Client: The target is Immunity protein 22, a bacterial protein, or possibly one domain of it: MEQEGFVSVWAGVFETDQALKEYFDDIAGRDISPFSLDFFDGCDIYPFDIDFSERSVHEFTTDPEVLVCHYSEGTAIGPELKKLFPQGLEQPCNTAILVYNYRYDPEESGFNPNAPVTFLGAVPCDLD

The starting nanobody is: EVQLVESGGGLVQAGGSLRLSCVASGITELSKVMAWYRQPPGNERDWVATIYDDSTFYADSVKGRFTVSRDNAKNTLYLQMNSLEPEDTATYYCWDAKYNIWGQGTLVTVSS

Predicted structure:
């Protein structure tokens, strides 16, 4: 659900920036992306503002602070993710997807276990 | 259509070895990033190993015992599993990062 002061974070692996871009591309003009299908139960419209999101492909890491260090709010988000994963991520990831002002709950929406990214958690992040 | 087909699973005694194969069809070369996962009976799917060009990464539980490799001429990804333990019993899946596709899986059973 939309909620100020939170950021929802996924991590995973993409081979290229183009593959990541295509993960968010509109399928058949329906305002549905593969990401939306995987985590938002096939909603035709994102339940969040897609312009309040960031994503990019970087080097592989298991360190949640390194995972997000290149992002706009990485310094604030990294330590909060470290609290959730004090021993690091369970697998190396080269990509994070950040959705600001949104608190994702996998119990509400369900999710595709075959998705190329895994939801890590929603953590405090104040954009003001 | 790109497809992945795993093979090489079977029943093996603890301490034994197996080599799994993942043959990719519908492409002219293997994707740069590929991985092995496994799903133990009644459990969630766990990451095992990833290959990215010449770099390899392993879960702590298999490090030193398992080796991921590729043969681009055969469009095949391999997982060499040595010193197998009963805890390695699982269905093993190959994953291709470029197409986000999974194989059907191959069952490995390690008896004590």
């Amino acid at each position: 659900m939309e909620q100020e002061g939170f950021v929802s974070v996924w991590a995973g692996v993409f081979e290229t920036d183009q593959a990541l871009k295509e993960y968010f591309d509109d399928i058949a003009g329906r305002d549905i992306s593969p990401f939306s299908l995987d985590f938002f139960d096939g909603c035709d419209i994102y339940p969040f503002d897609i312009d309040f999101s960031e994503r990019s492909v970087h080097e592989f890491t298991t360190d949640p602070e390194v995972l997000v260090c290149h992002y706009s709010e990485g310094t604030a988000i990294g330590p909060e993710l470290k609290k959730l994963f004090p021993q690091g991520l369970e697998q190396p990831c080269n990509t994070a997807i950040l959705v600001y002002n949104y608190r994702y709950d996998p119990e509400e929406s369900g999710f595709n276990p075959n998705a190329p990214v895994t939801f890590l958690g929603a953590v405090p992040c104040d954009l003001d | 259509e790109v497809q992945l087909v795993e093979s090489g699973g079977g029943l093996v005694q603890a301490g034994g070895s197996l080599r799994l194969s993942c043959v990719a069809s519908g492409i002219t070369e293997l994707s740069k990033v590929m991985a092995w996962y496994r799903q133990p009976p009644g459990n969630e799917r766990d990451w095992v190993a990833t290959i990215y060009d010449d770099s390899t990464f392993y879960a702590d539980s298999v490090k030193g015992r398992f080796t991921v490799s590729r043969d681009n001429a055969k469009n095949t990804l391999y997982l060499q599993m040595n010193s197998l333990e009963p805890e390695d019993t699982a269905t093993y899946y190959c994953w291709d990062a470029k197409y986000n596709i999974w194989g059907q899986g191959t069952l490995v059973t390690v008896s004590s």

Where does it sit?

Consultant: On a site made mostly of loops. With each chain numbered sequentially, binder K32 and V33 use their backbones to hydrogen-bond to target E15. Binder V33, Y52 and F57 gather around target F60, while binder W95 covers target V13 and P116. The nanobody's framework reaches target Q91, P92, P113 and N114. All structures and binding changes here are computed, and none has been checked by measurement.

Client: What does K98R do in the binder's CDR3?

Consultant: It is predicted to be advantageous, so this mutant becomes the parent sequence. Both side chains rest against target E15. Arginine's broader charged group may suit that acidic neighbour better, though the contact is unchanged.

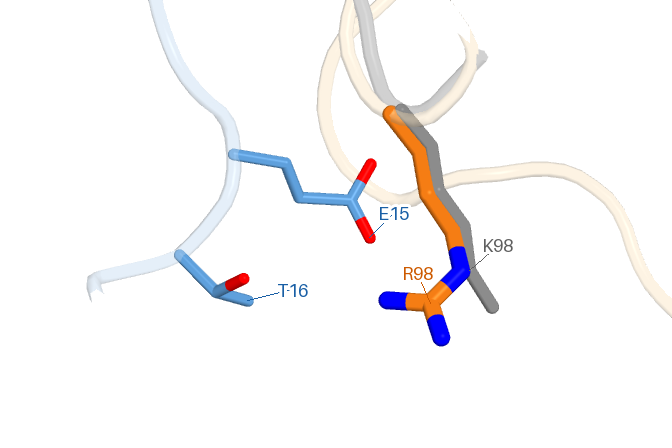
K98R near target E15 and T16, with the old side chain gray, the new one orange and target residues blue. Throughout, dashed lines are the polar contacts of just the one model drawn; a bond that most other predictions lack is treated as absent in the text.

Client: And S31H in CDR1?

Consultant: That swap is predicted to be severely damaging. Serine only grazes target E15, and with histidine the nanobody has no reliable placement. The ring may be too bulky here.

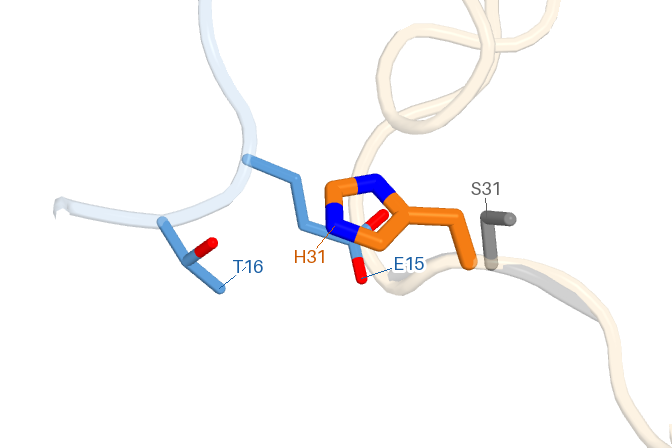
S31H overlaid on the parent's pose, near target E15 and T16.

Client: What about D53G with N100H?

Consultant: The pair is predicted to be damaging. Binder position 53 makes no lasting contact either way. In CDR3, H100 keeps asparagine's contact with target P116 and adds F14, while binder A97 gains a backbone hydrogen bond with target E15. These gains leave the decline unexplained.

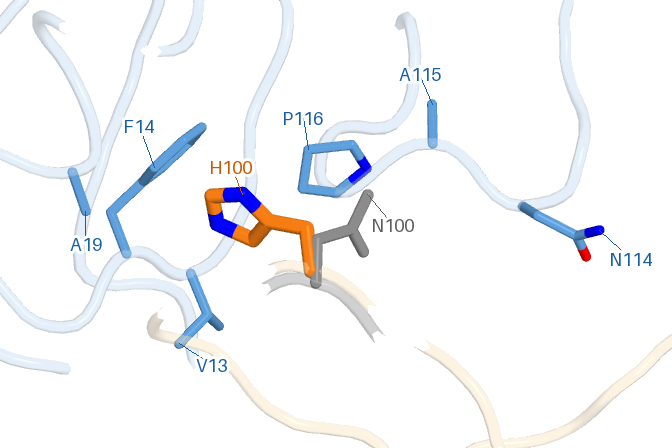
N100H among target V13, F14, A19 and P116.

Client: And N100H alone?

Consultant: The prediction is that it is severely damaging. Histidine again touches target F14 and P116, and hydrogen-bonds to the V13 backbone. However, binder W95 leaves target P116, and binder R45 loses its bond to the target P113 backbone. Histidine may gain contacts at its neighbours' expense, and D53G apparently softens the harm.

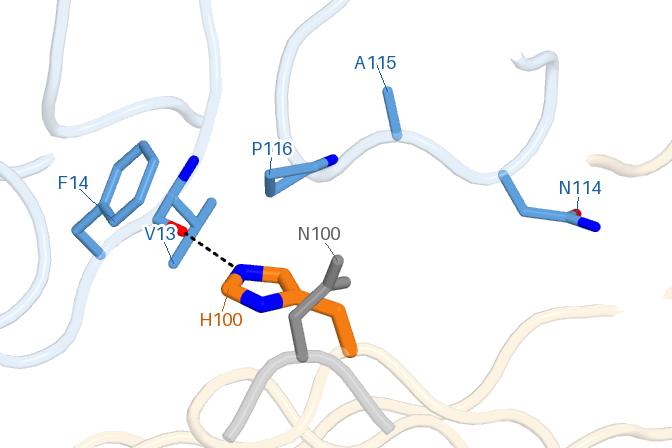
N100H beside target V13, F14, N114 and P116.

Client: How does K32E fare in CDR1?

Consultant: It is predicted to be tolerated, with essentially no change, and is not kept. Position 32 still touches target E15 and bonds to it through the backbone, which may explain why the side chain can vary. Two negative charges now sit close, though, and binder V33 loses its bond to E15.

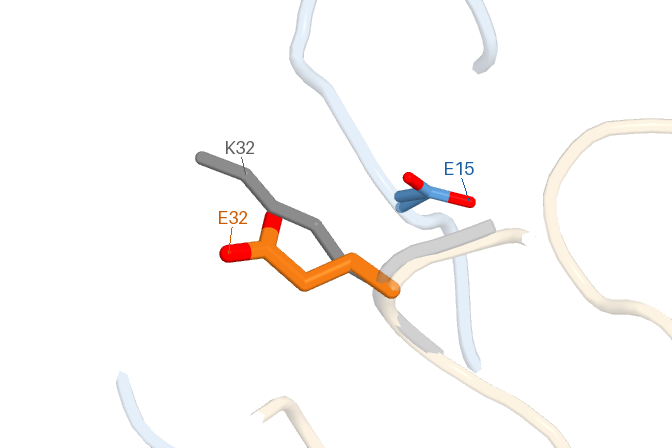
K32E beside target E15.

Client: What about Y52E in CDR2?

Consultant: This mutant is predicted to be highly damaging. Glutamate touches target F60 as tyrosine does, but binder V33 loses its bond to target E15. Placing a charge against a nonpolar ring is a likely cost.

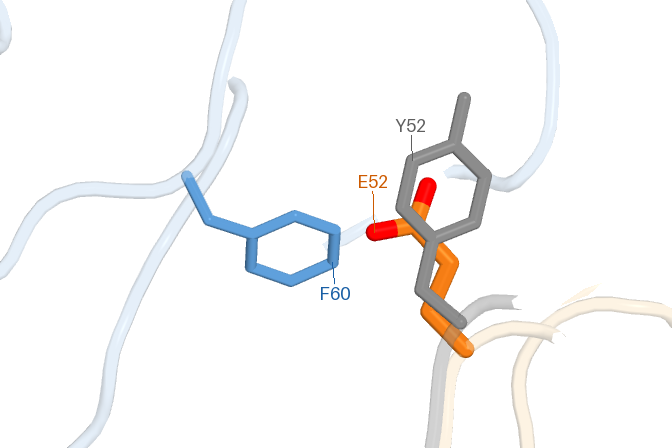
Y52E beside target F60.

Client: Suppose F57W and A97Y come together?

Consultant: Together they are predicted to be severely damaging. In the parent sequence, F57 lies against target F60 and P92, and A97 just brushes target V13 and E15. The mutant has no dependable bound model. Crowding is plausible, but neither swap can be singled out.

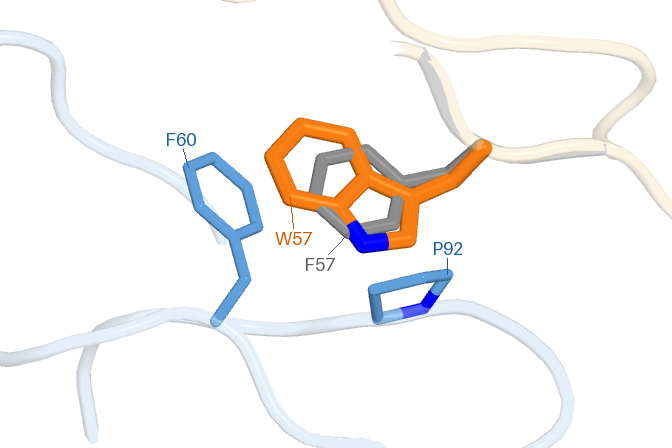
F57W overlaid on the parent's pose, near target F60 and P92.

Client: What does N100F do?

Consultant: A severely damaging effect is predicted. Asparagine rests on target P116, whereas phenylalanine leaves the binding arrangement uncertain. Taken with histidine, this suggests that rings fit poorly here.

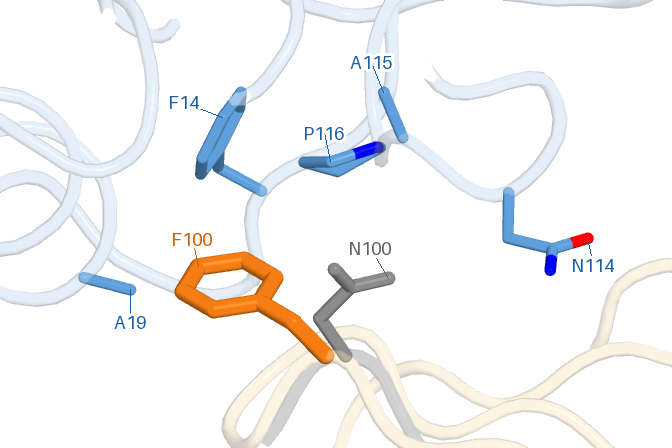
N100F near target F14, A19, N114 and P116.

Client: And K32E combined with Y52N?

Consultant: This combination is predicted to be advantageous, and both swaps join the parent sequence. Binder E32 keeps the backbone bond to target E15. Binder N52 still touches target F60, and binder T50 now does too. Since K32E alone is neutral, Y52N probably makes the difference, at least in this pairing. A small, uncharged amide may let CDR2 settle closer without glutamate's penalty.

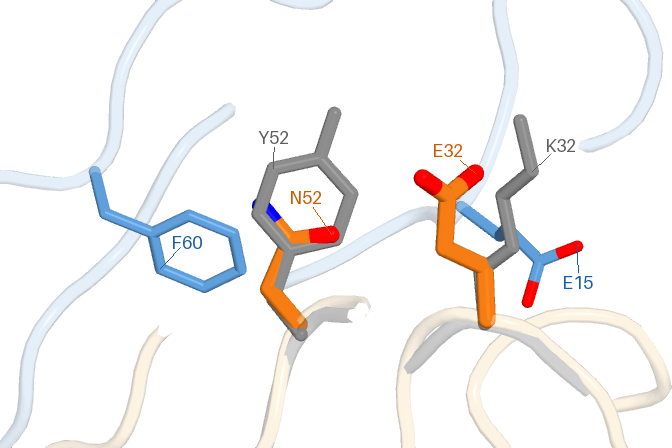
K32E and Y52N with target E15 and F60.

Client: What about W95F plus R98L?

Consultant: They are predicted to be highly damaging, and no trustworthy complex emerges. One shrinks the ring covering target V13 and P116, and the other removes the positive charge beside target E15. Either could be responsible.

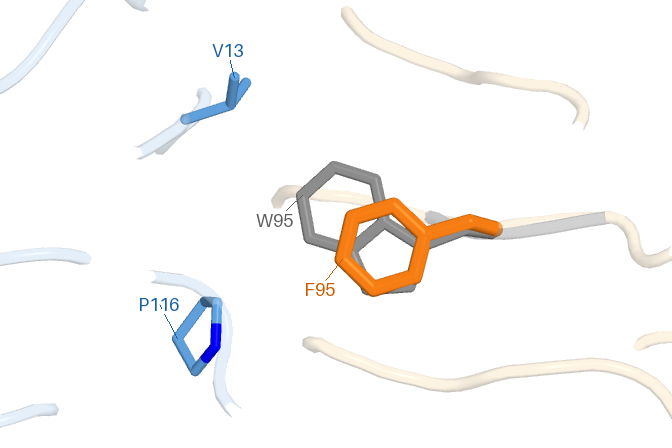
W95F overlaid on the parent's pose, near target V13 and P116.

Client: How about S55T and F57Y in CDR2?

Consultant: The mutant is predicted to be advantageous and becomes the parent sequence. Position 55 has no stable target contact before or after, and Y57 lies on target F60 and P92 just as phenylalanine does. Tyrosine preserves the ring and adds a hydroxyl, but the contacts do not show which swap helps.

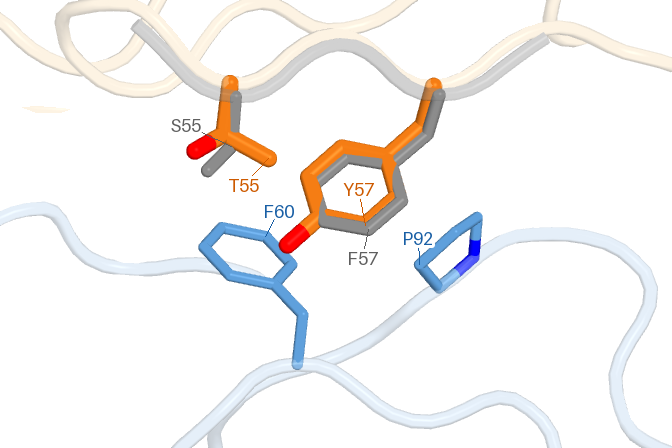
F57Y and S55T with target F60 and P92.

Client: And Y57W with A97V?

Consultant: These swaps are predicted to be damaging. Tryptophan still meets target F60 and P92. In the current parent, A97 touches target F14 and E15 and shares a backbone hydrogen bond with E15. Valine touches V13 and F14 and lacks that bond. Binder Y37 and T50 also stop packing against target Q91 and F60, respectively. A new salt bridge from binder R98 to target E15 apparently cannot compensate.

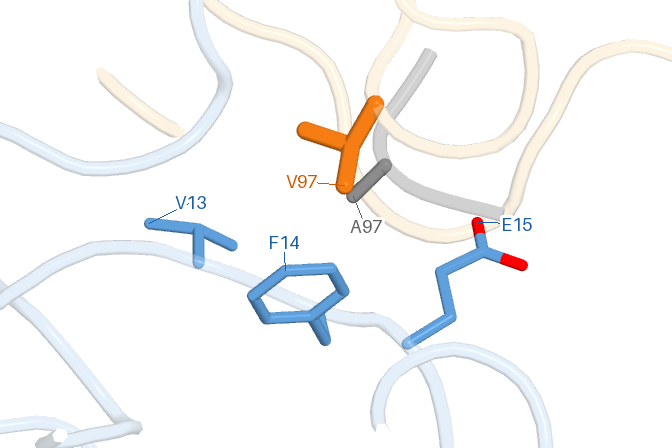
A97V beside target V13, F14 and E15.

Client: What does R98T do by itself?

Consultant: It is predicted to be severely damaging. Threonine hydrogen-bonds to target E15 where arginine lies against it. Binder V33 loses its bond to E15, binder T50 and A97 lose target F60 and F14, respectively, and binder E32 sits close to E15's like charge. Arginine's length and positive charge may help hold this acidic region together.

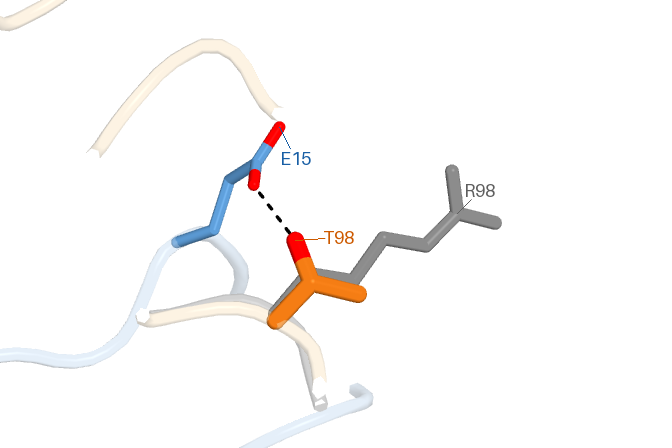
R98T beside target E15.

Client: What about V33I with T50W?

Consultant: Predictions rate the pair as highly damaging. Isoleucine keeps valine's packing and adds target V13, but loses the backbone bond to target E15. Position 50 trades target F60 for V13 and P92. Binder A97 loses its hold on target F14 and E15, and binder E32 nears E15's charge. The added bulk may displace the loops.

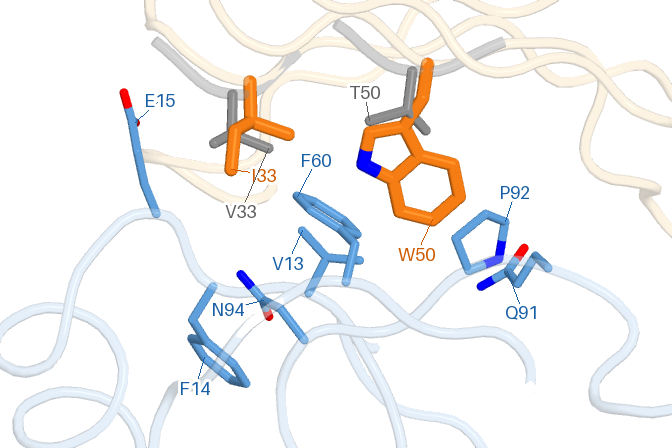
V33I and T50W among target V13, E15, F60 and P92.

Client: And S31T with V33F?

Consultant: This mutant is predicted to be severely damaging, with no credible docked arrangement. Binder S31 only skims target E15, whereas V33 bonds to it and touches target F60. Phenylalanine may not fit in valine's place, although its effect is not isolated.

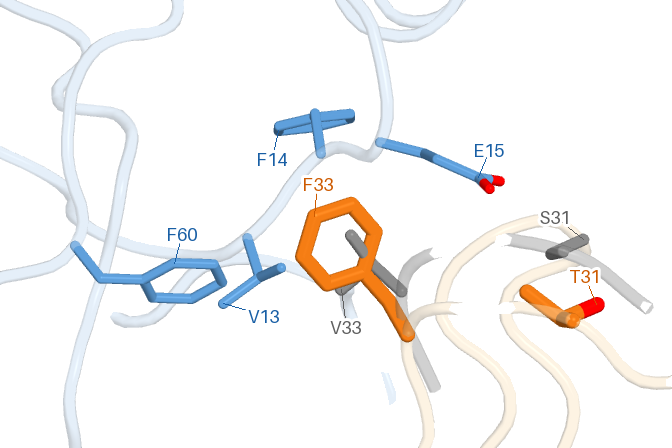
V33F and S31T overlaid on the parent's pose, near target V13, F14, E15 and F60.

Client: How does Y57M with R98S fare?

Consultant: It is predicted to be damaging. Methionine retains the contacts with target F60 and P92, while serine replaces arginine's packing against target E15 with a hydrogen bond. Binder V33 and A97 lose their backbone bonds to E15, A97 leaves target F14, and binder E32 approaches E15's charge. The resemblance to R98T points to position 98 without proving it.

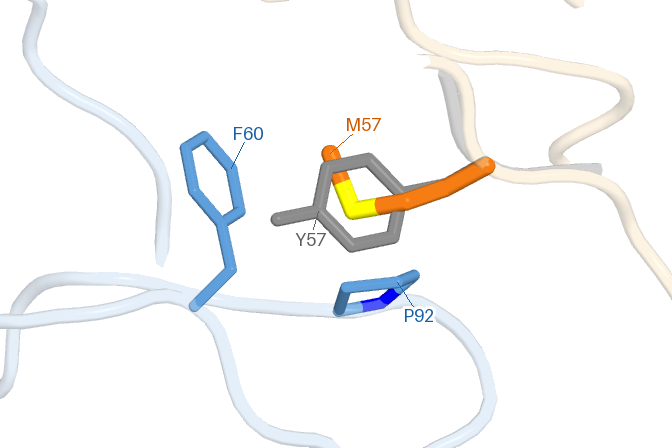
Y57M beside target F60 and P92.

Client: Which design comes out best overall?

Consultant: The one carrying K32E, Y52N, S55T, F57Y and K98R. It is predicted to bind far better than the starting nanobody, with a confidently modelled interface: EVQLVESGGGLVQAGGSLRLSCVASGITELSEVMAWYRQPPGNERDWVATINDDTTYYADSVKGRFTVSRDNAKNTLYLQMNSLEPEDTATYYCWDARYNIWGQGTLVTVSS

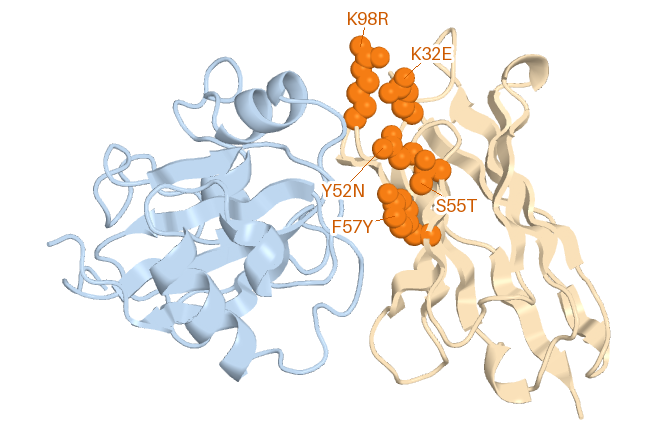
The final complex, with the target pale blue, the binder pale orange and side chains that differ from the start as orange spheres.

Client: So what does this target want from a binder?

Consultant: Around target E15, the predictions favor backbone hydrogen bonds from binder positions 32, 33 and 97, with compact V33 and A97 and a long, positive R98. Position 32 accepts either charge. Around target F60, they favor small, uncharged T50 and N52, plus tyrosine at 57, which also reaches target P92. Binder W95 supplies a broad ring over target V13 and P116, with N100 also against P116. Framework Y37 and W47 meet target Q91, and R45 and W102 bond to target N114, though no swap tests these four.

The predictions disfavor rings at binder position 100, histidine at 31, glutamate at 52 and short polar side chains at 98. Extra bulk at 33, 50 or 97 and tryptophan at 57 also look unfavorable, though only paired swaps support that. New contacts seldom appear to pay when they displace existing ones.